# Substitutions in an antibody Fv against a bacterial monooxygenase

The starting design was an antibody Fv modelled against a bacterial antibiotic biosynthesis monooxygenase.

Target: MGIARQYVLKAAPGRGDELATALRALADRVRAVPGCEGVEILGDLADEHRFVLLERWASMEAHKRSADLLPKDSFAEVMSILGAKPEAANLTPLHSS

Starting design: VH: QVQLVQSGGGVVQPGRSLKLSCLASGYTFTDYDMNWVKQRPGRGLEWIGRIDPKNGDTHYNQDFKDRFTISRDKSKNTLYLQMNSLRPEDTAVYYCAREERYKLGDWGQGTLVTVSS VL: DIQMTQSPSTLSASVGDRVTITCKASENIFNFLSWYQQKPGKAPKLLIYGASTLHTGVPSRFSGSGSGTDFTLTISSLQPDDFATYYCGQGFFEPGTFGQGTKVEVK

Backbone model:
Amino acid sequence: MGIARQYVLKAAPGRGDELATALRALADRVRAVPGCEGVEILGDLADEHRFVLLERWASMEAHKRSADLLPKDSFAEVMSILGAKPEAANLTPLHSS
Amino acid sequence: QVQLVQSGGGVVQPGRSLKLSCLASGYTFTDYDMNWVKQRPGRGLEWIGRIDPKNGDTHYNQDFKDRFTISRDKSKNTLYLQMNSLRPEDTAVYYCAREERYKLGDWGQGTLVTVSS
Amino acid sequence: DIQMTQSPSTLSASVGDRVTITCKASENIFNFLSWYQQKPGKAPKLLIYGASTLHTGVPSRFSGSGSGTDFTLTISSLQPDDFATYYCGQGFFEPGTFGQGTKVEVK
């Protein structure tokens, strides 16, 4: 059954645009991984430093394998821009229109 | 040379409070998040929470947030753990630890808290 | 929350043995895994971070590998100083979490 993987990411002060750019590059790499069904990057309208990265995966197992399939340093640029620790969640799609 | 020197432990009765201290030296106190970690006798490590000492922002493990409060005094380079409504399962060694890039590289010596009747 | 499960819980070994400890995360933590060593009555000591990077002053007989959910700590030739309890931990995603520990004891 498909799952969604959500990350909430917050850029260091003044680095929101930088994070958005790094997340787009990361999303392109993630989208190419087998079992990835889509990636969205959403910006918080109330906080220019806060972003949501939403990944769709065919299964939890496909998501788990992505760590072995992505280059080891795939998150290095994103990590260098963050001003807070990311939050993560595994979600079940309940409805799509 | 980073040093974290802990104090404030002891034996207390259930329902009482204690405030633990962690004095930091050898670095710029406000540059690194500070964490508290619990270890019950013969058990593993359990993260309590952390504080950004620059602005005072705190983040907690949900298991602790109702009874434990993390604070700091920048002028004294000191981290605190306020523990309220203590229970026997709070009997543990409590460590403060300095965080650098998502890892705990420097640890205090630990403070034993014993909660018994 | 990300659960960290170590294997084995206890390991008996002799000086000179190659020791391998595994850690499994319940979710992908990429390479954001640390290994800590703790001796009785002492604070934990950071050994490895970023899954494979040795912390300053750590002997080269220690090594780490893995990414994603499956990680390994290896001691290539166990020394008397290495009898201790080892913990994996992650602090990148909140809440920070630790494995239950692996005690390495004299055979």

Binder residues are marked HC (heavy chain) or LC (light chain) and numbered sequentially along each chain. All structures and binding effects here were computed, not measured.

LC Phe30, Phe32, Phe92 and Phe93 covered a surface formed by the target's Tyr7, Phe75, Met79, Leu82, Pro86 and Ala88. HC Arg50, Glu99 and Tyr102 gathered around the target's Lys85, while LC Glu27 paired with its Arg5.

## 1. LC L33V and LC E94Q

LC Leu33 in CDR-L1 had no steady target contact, and LC Glu94 in CDR-L3 lay against the target's Lys85. Predicted binding with the two substitutions worsened. The mutant could not be placed reliably, so contacts offered no explanation, and the starting design was kept.

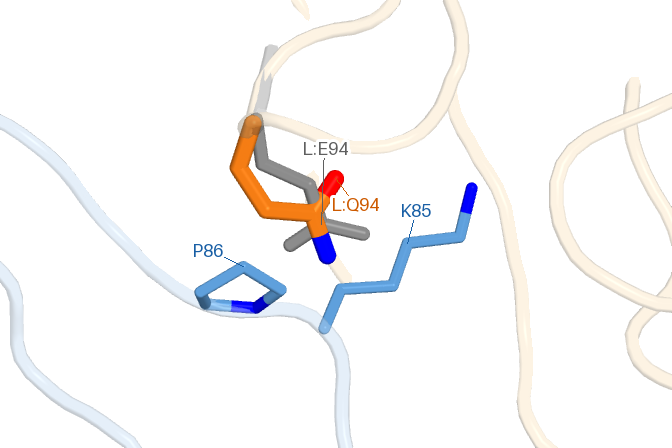
LC E94Q beside target Lys85 and Pro86, with the old side chain gray, the new one orange and target residues blue. Throughout, dashed lines are the polar contacts of just the one model drawn; only those that persist from model to model count as bonds in the text.

## 2. HC E99F and LC F32G

HC Glu99 in CDR-H3 formed a salt bridge with the target's Lys85, and LC Phe32 in CDR-L1 rested on its Met79. According to the model, this pair likely diminished binding greatly. No dependable pose emerged, but losing a charge partner, an aromatic contact or both could account for the drop.

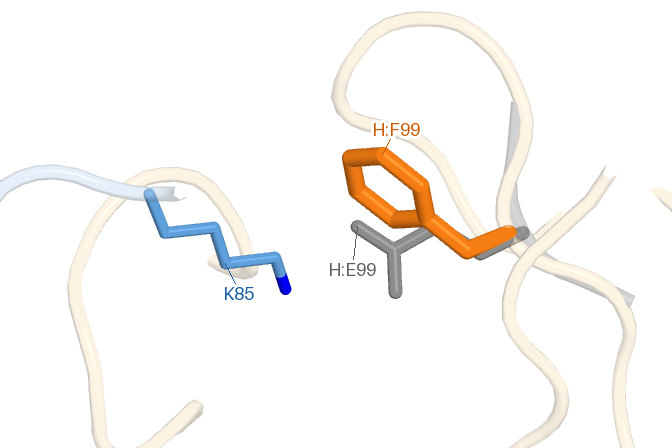
HC E99F near target Lys85, overlaid on the earlier design's pose.

## 3. HC R50Y and LC H55Q

HC Arg50 in CDR-H2 pressed against the target's Lys85, another positive charge, while LC His55 in CDR-L2 made no lasting contact. With these substitutions, the binder ended up with far better predicted binding.

HC Tyr50 still lay along Lys85, and LC Gln55 stayed clear of the target. LC Asn28 gained hydrogen bonds to target Arg5 and His63, and LC Phe30 reached target Ala67. Relief of charge repulsion was a plausible reason, though neither substitution was tested alone. This mutant became the best design so far.

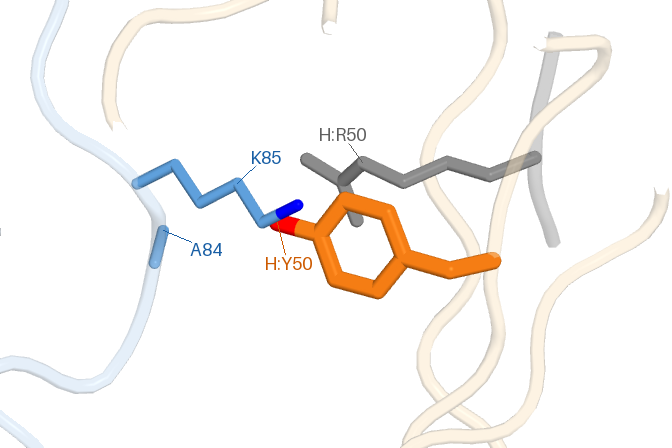
HC R50Y beside target Ala84 and Lys85.

## 4. HC E99K and HC Y102N

In CDR-H3, Glu99 paired with the target's Lys85, and Tyr102 touched both that lysine and Met79. Predicted binding with this pair fell sharply. The pose was uncertain, but a lysine in place of the glutamate would probably repel Lys85.

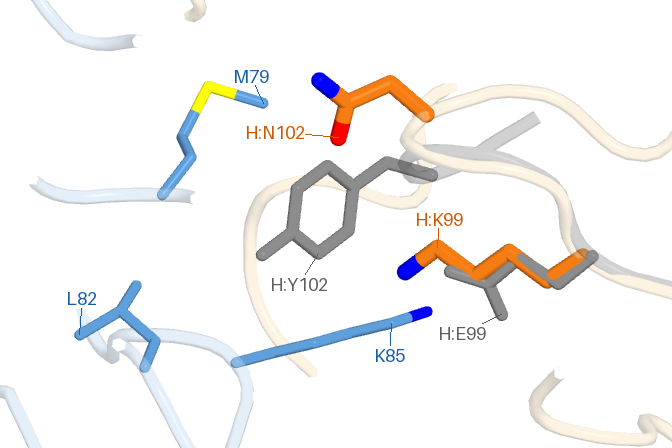
HC E99K and Y102N near target Met79, Leu82 and Lys85, overlaid on the earlier design's pose.

## 5. LC F93K

LC Phe93 in CDR-L3 nestled against the target's Tyr7, Pro86 and Ala88. The model indicated that F93K likely weakened binding severely. No trustworthy pose was found, but a flexible, charged side chain would be a poor match for this largely nonpolar patch.

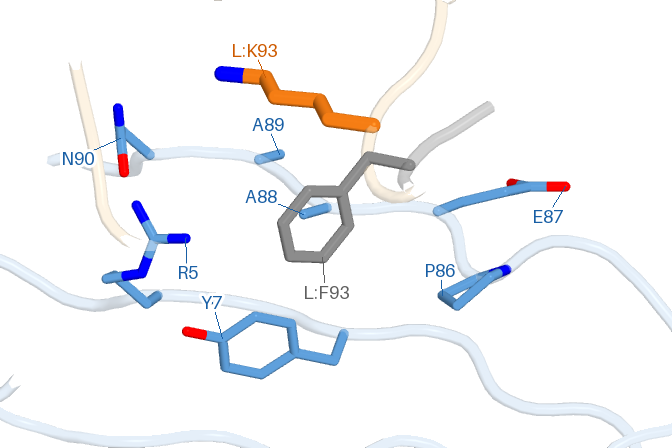
LC F93K with target Arg5, Tyr7 and the stretch from Pro86 to Asn90.

## 6. LC E94Q

LC Glu94 now touched the target's Lys85 and Glu87 and shared a backbone hydrogen bond with Pro86. With E94Q alone, the binder was predicted to bind better.

Glutamine kept the Lys85 and Pro86 contacts but no longer touched Glu87, so it may have relieved repulsion between two acids. This also cast suspicion on LC L33V in the first mutant, although the background differed. E94Q was carried forward.

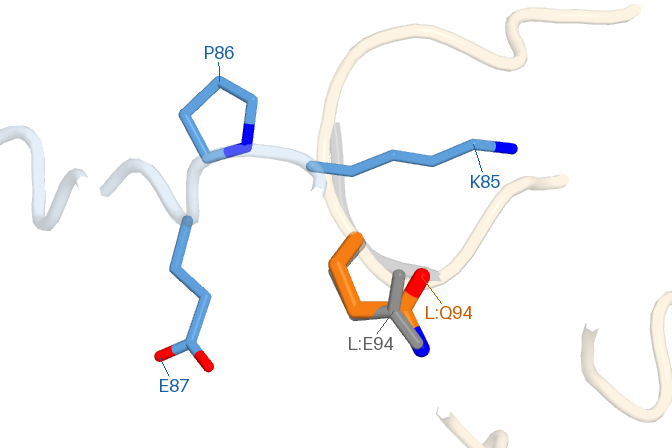
LC E94Q beside target Lys85, Pro86 and Glu87.

## 7. HC Y50Q

HC Tyr50 lay along the target's Lys85 and hydrogen-bonded to its backbone. Computed binding with Y50Q worsened greatly. Glutamine still touched and hydrogen-bonded to the lysine, though no longer to its backbone. That bond, or the broad face of the ring, apparently mattered.

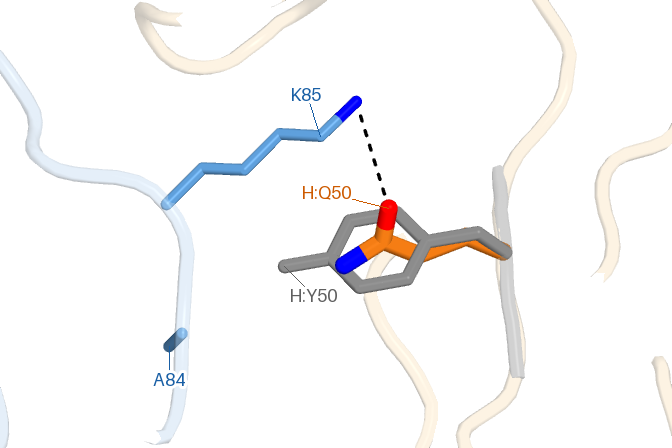
HC Y50Q beside target Ala84 and Lys85.

## 8. HC Y102A and LC N31W

HC Tyr102 touched the target's Met79 and Lys85, while LC Asn31 in CDR-L1 only grazed its Lys72. From what the model said, the pair likely enhanced binding.

HC Ala102 lost contact, but LC Trp31 spread across target Ala67, Leu70, Pro71, Lys72 and Phe75 and hydrogen-bonded to the Lys72 backbone. LC Gly50 and Ser52 also bonded to Lys72, and LC Ser67 met Ala67. The large ring probably filled an underused surface, though its effect was not isolated. Both substitutions entered the best design so far.

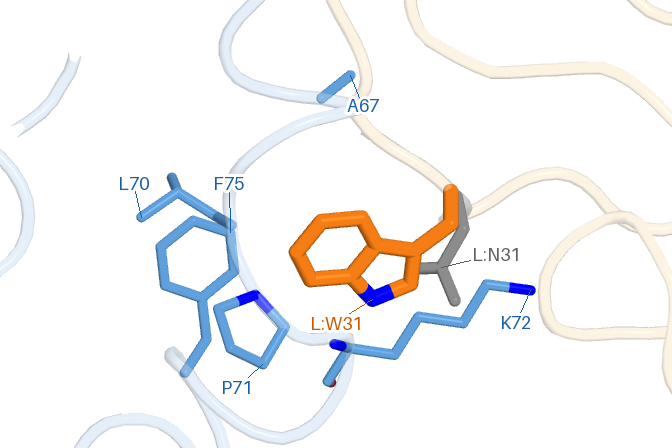
LC N31W with target Ala67, Leu70, Pro71, Lys72 and Phe75.

## 9. HC Y50D and LC F32T

HC Tyr50 held the target's Lys85, and LC Phe32 covered its Phe75 and Met79. This mutant ended up with far worse predicted binding.

HC Asp50 formed a salt bridge with Lys85, but LC Thr32 made no stable contact. LC Trp31 gained Met79 while losing Ala67, Leu70 and Pro71, and LC Phe30 reached Tyr7. The new charge pair seemingly could not repay the loss of two rings.

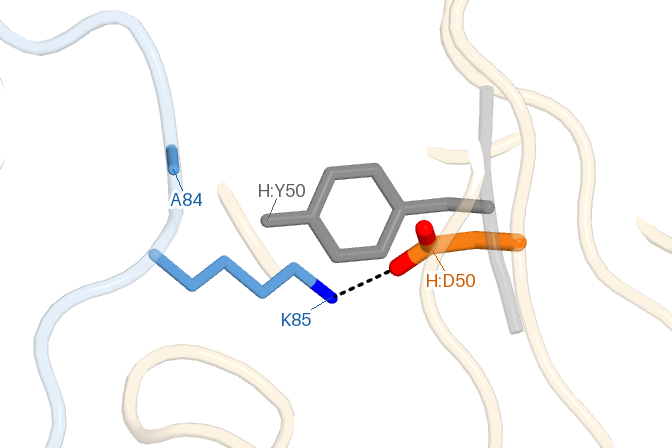
HC Y50D beside target Ala84 and Lys85.

## 10. LC F32Y and LC F93Y

LC Phe32 sat on the target's Phe75 and Met79, and LC Phe93 on its Tyr7, Pro86 and Ala88. Modelled binding with the two added hydroxyls dropped steeply.

LC Tyr32 lost Met79. LC Tyr93 kept its contacts and hydrogen-bonded to target Arg5, while LC Asn28 lost its own bond to that arginine. One or both sites may have lacked room for a polar tip.

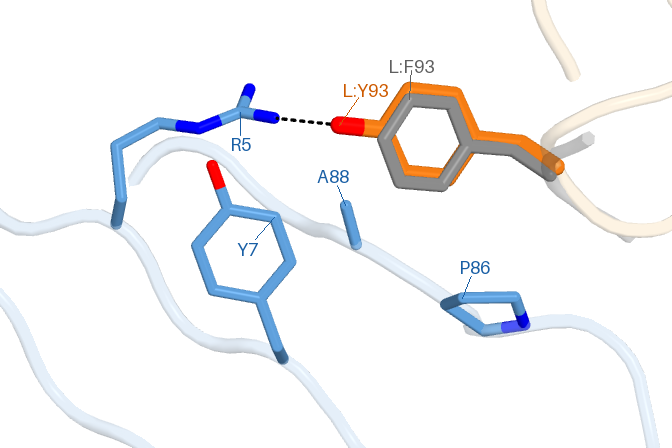
LC F93Y with target Arg5, Tyr7, Pro86 and Ala88.

## 11. LC W31N and LC Q94E

LC Trp31 covered the target's Ala67, Leu70, Pro71, Lys72 and Phe75, and LC Gln94 bonded to Pro86 through its backbone. The model suggested that restoring both original residues likely reduced binding substantially.

LC Glu94 kept the backbone bond, but LC Asn31 hardly reached Lys72, and LC Gly50 and Ser52 lost their bonds to it. Lost tryptophan packing probably contributed, perhaps along with the restored charge.

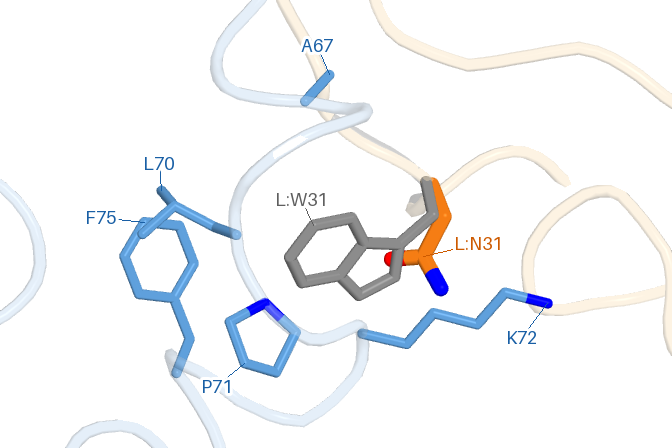
LC W31N with target Ala67, Leu70, Pro71, Lys72 and Phe75.

## 12. LC F30I

LC Phe30 in CDR-L1 lay against the target's Ala67 and Phe75. With F30I, the binder was predicted to bind far worse. Isoleucine touched the same two residues, though LC Trp31 lost Ala67. That small change hardly explained the drop, but a flat ring may fit here better than a branched chain.

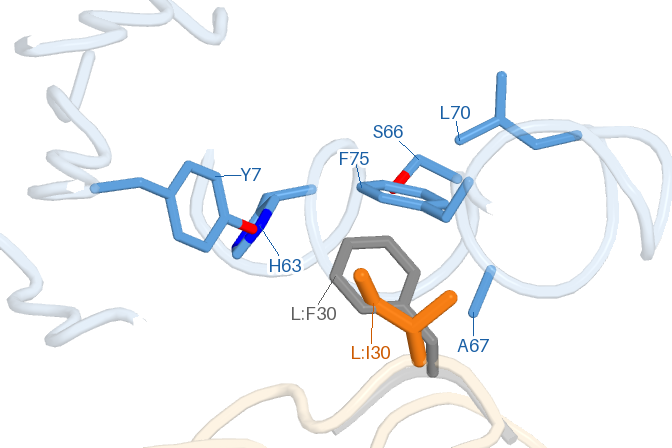
LC F30I among target Tyr7, His63, Ala67, Leu70 and Phe75.

## 13. LC F30D and LC F92I

LC Phe30 met the target's Ala67 and Phe75, while LC Phe92 in CDR-L3 met its Met79 and Pro86. Predicted binding with this pair deteriorated badly.

The pose shifted. LC Asp30 formed a salt bridge with Arg5 and a hydrogen bond to Tyr7, while LC Ile92 traded Met79 for Ala88. Despite other new contacts, LC Glu27 lost Arg5, LC Trp31 lost Pro71, and HC Tyr50 lost its bond to the Lys85 backbone. The polar gains apparently could not replace the aromatic packing.

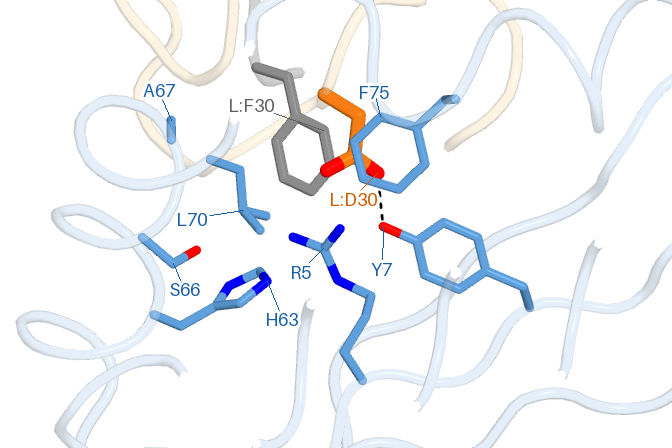
LC F30D among target Arg5, Tyr7, His63, Ala67 and Phe75.

## 14. LC F30Y and LC W31K

LC Phe30 and Trp31 shared the target's Ala67 and Phe75, with the tryptophan also covering Leu70 to Lys72. By the model's account, the pair likely diminished binding greatly.

LC Tyr30 kept only Phe75, and LC Lys31 only Lys72. Hydrogen bonds from LC Gly50 and Ser52 to Lys72 vanished, as did that from LC Gly91 to Lys85. Reduced packing and neighboring positive charges were both plausible causes.

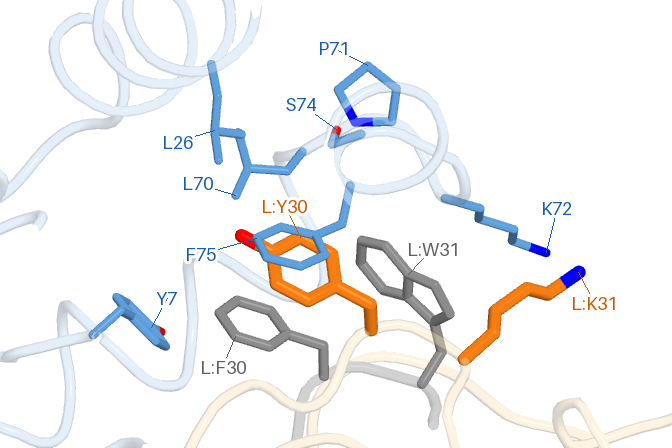
LC F30Y and W31K near target Tyr7, Leu70, Pro71, Lys72 and Phe75.

## 15. LC F32D and LC S52V

LC Phe32 covered the target's Phe75 and Met79, and LC Ser52 in CDR-L2 hydrogen-bonded to its Lys72. This mutant came out with much poorer predicted binding.

Neither new residue held a contact, LC Trp31 lost Phe75, and LC Ser67 lost Ala67. Aspartate probably suited the hydrophobic patch poorly, and valine had no hydroxyl to offer Lys72.

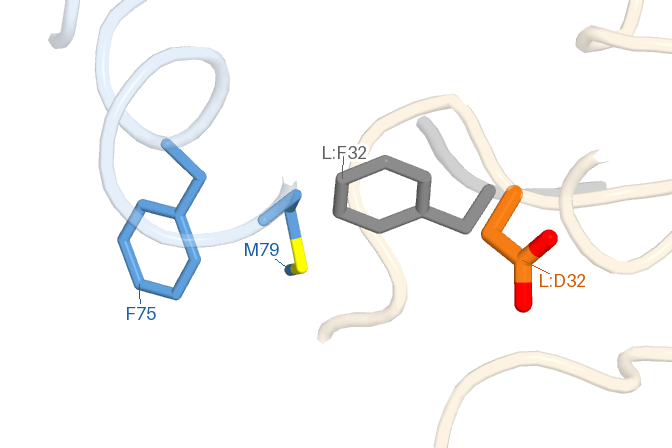
LC F32D beside target Phe75 and Met79.

## 16. HC E99R and LC G50P

HC Glu99 paired with the target's Lys85, and LC Gly50 in CDR-L2 bonded to its Lys72 through the backbone. Computed binding with these substitutions worsened sharply. The pose was unreliable, but arginine could repel Lys85, and proline could distort the loop facing Lys72.

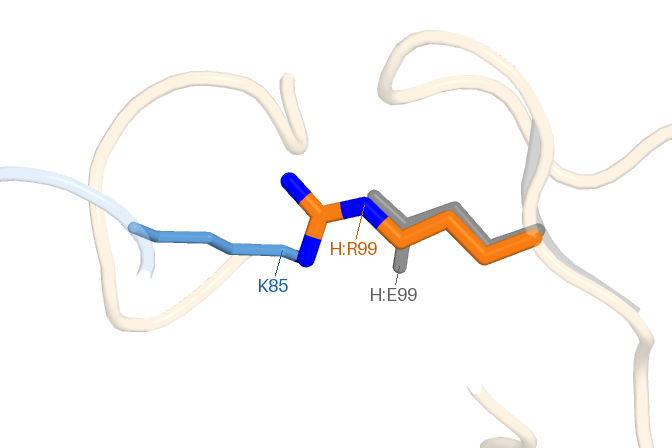
HC E99R near target Lys85, overlaid on the earlier design's pose.

## The final design

Mutant 8 was the best overall, carrying HC R50Y and Y102A with LC N31W, H55Q and E94Q. Its interface was modelled confidently, and its predicted binding was far better than the starting design's.

Final design: VH: QVQLVQSGGGVVQPGRSLKLSCLASGYTFTDYDMNWVKQRPGRGLEWIGYIDPKNGDTHYNQDFKDRFTISRDKSKNTLYLQMNSLRPEDTAVYYCAREERAKLGDWGQGTLVTVSS VL: DIQMTQSPSTLSASVGDRVTITCKASENIFWFLSWYQQKPGKAPKLLIYGASTLQTGVPSRFSGSGSGTDFTLTISSLQPDDFATYYCGQGFFQPGTFGQGTKVEVK

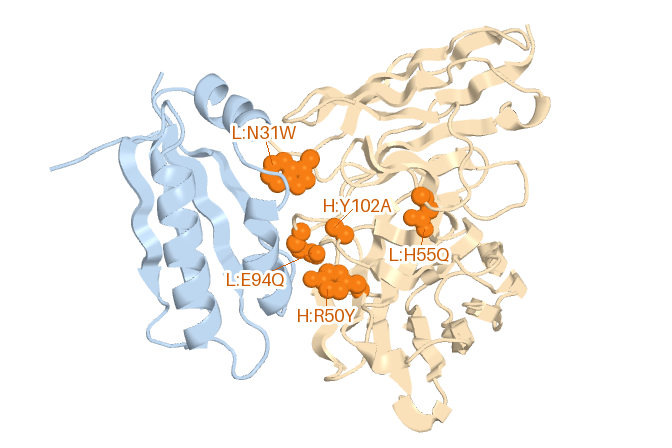
The final complex, with the target pale blue, the binder pale orange and side chains that differ from the start as orange spheres.

## What this target wants from a binder

The predictions favored a broad aromatic surface on the light chain. Phenylalanines at LC 30, 32, 92 and 93 covered the target's Tyr7, Ala67, Phe75, Met79, Pro86 and Ala88, and tryptophan at LC 31 extended that cover over Leu70 to Lys72. Every mutant replacing one of these rings scored lower, even with tyrosine, although only LC 30 and 93 were changed alone.

Around the target's Lys85, the model preferred tyrosine at HC 50, glutamate at HC 99 and neutral glutamine at LC 94, while the ring at HC 102 appeared dispensable. At the rim, the best design kept LC Glu27 and Asn28 for target Arg5, and LC Gly50 and Ser52 for target Lys72. The predictions argued against positive charges beside either lysine, an acid next to target Glu87, and trading close aromatic packing for a new salt bridge.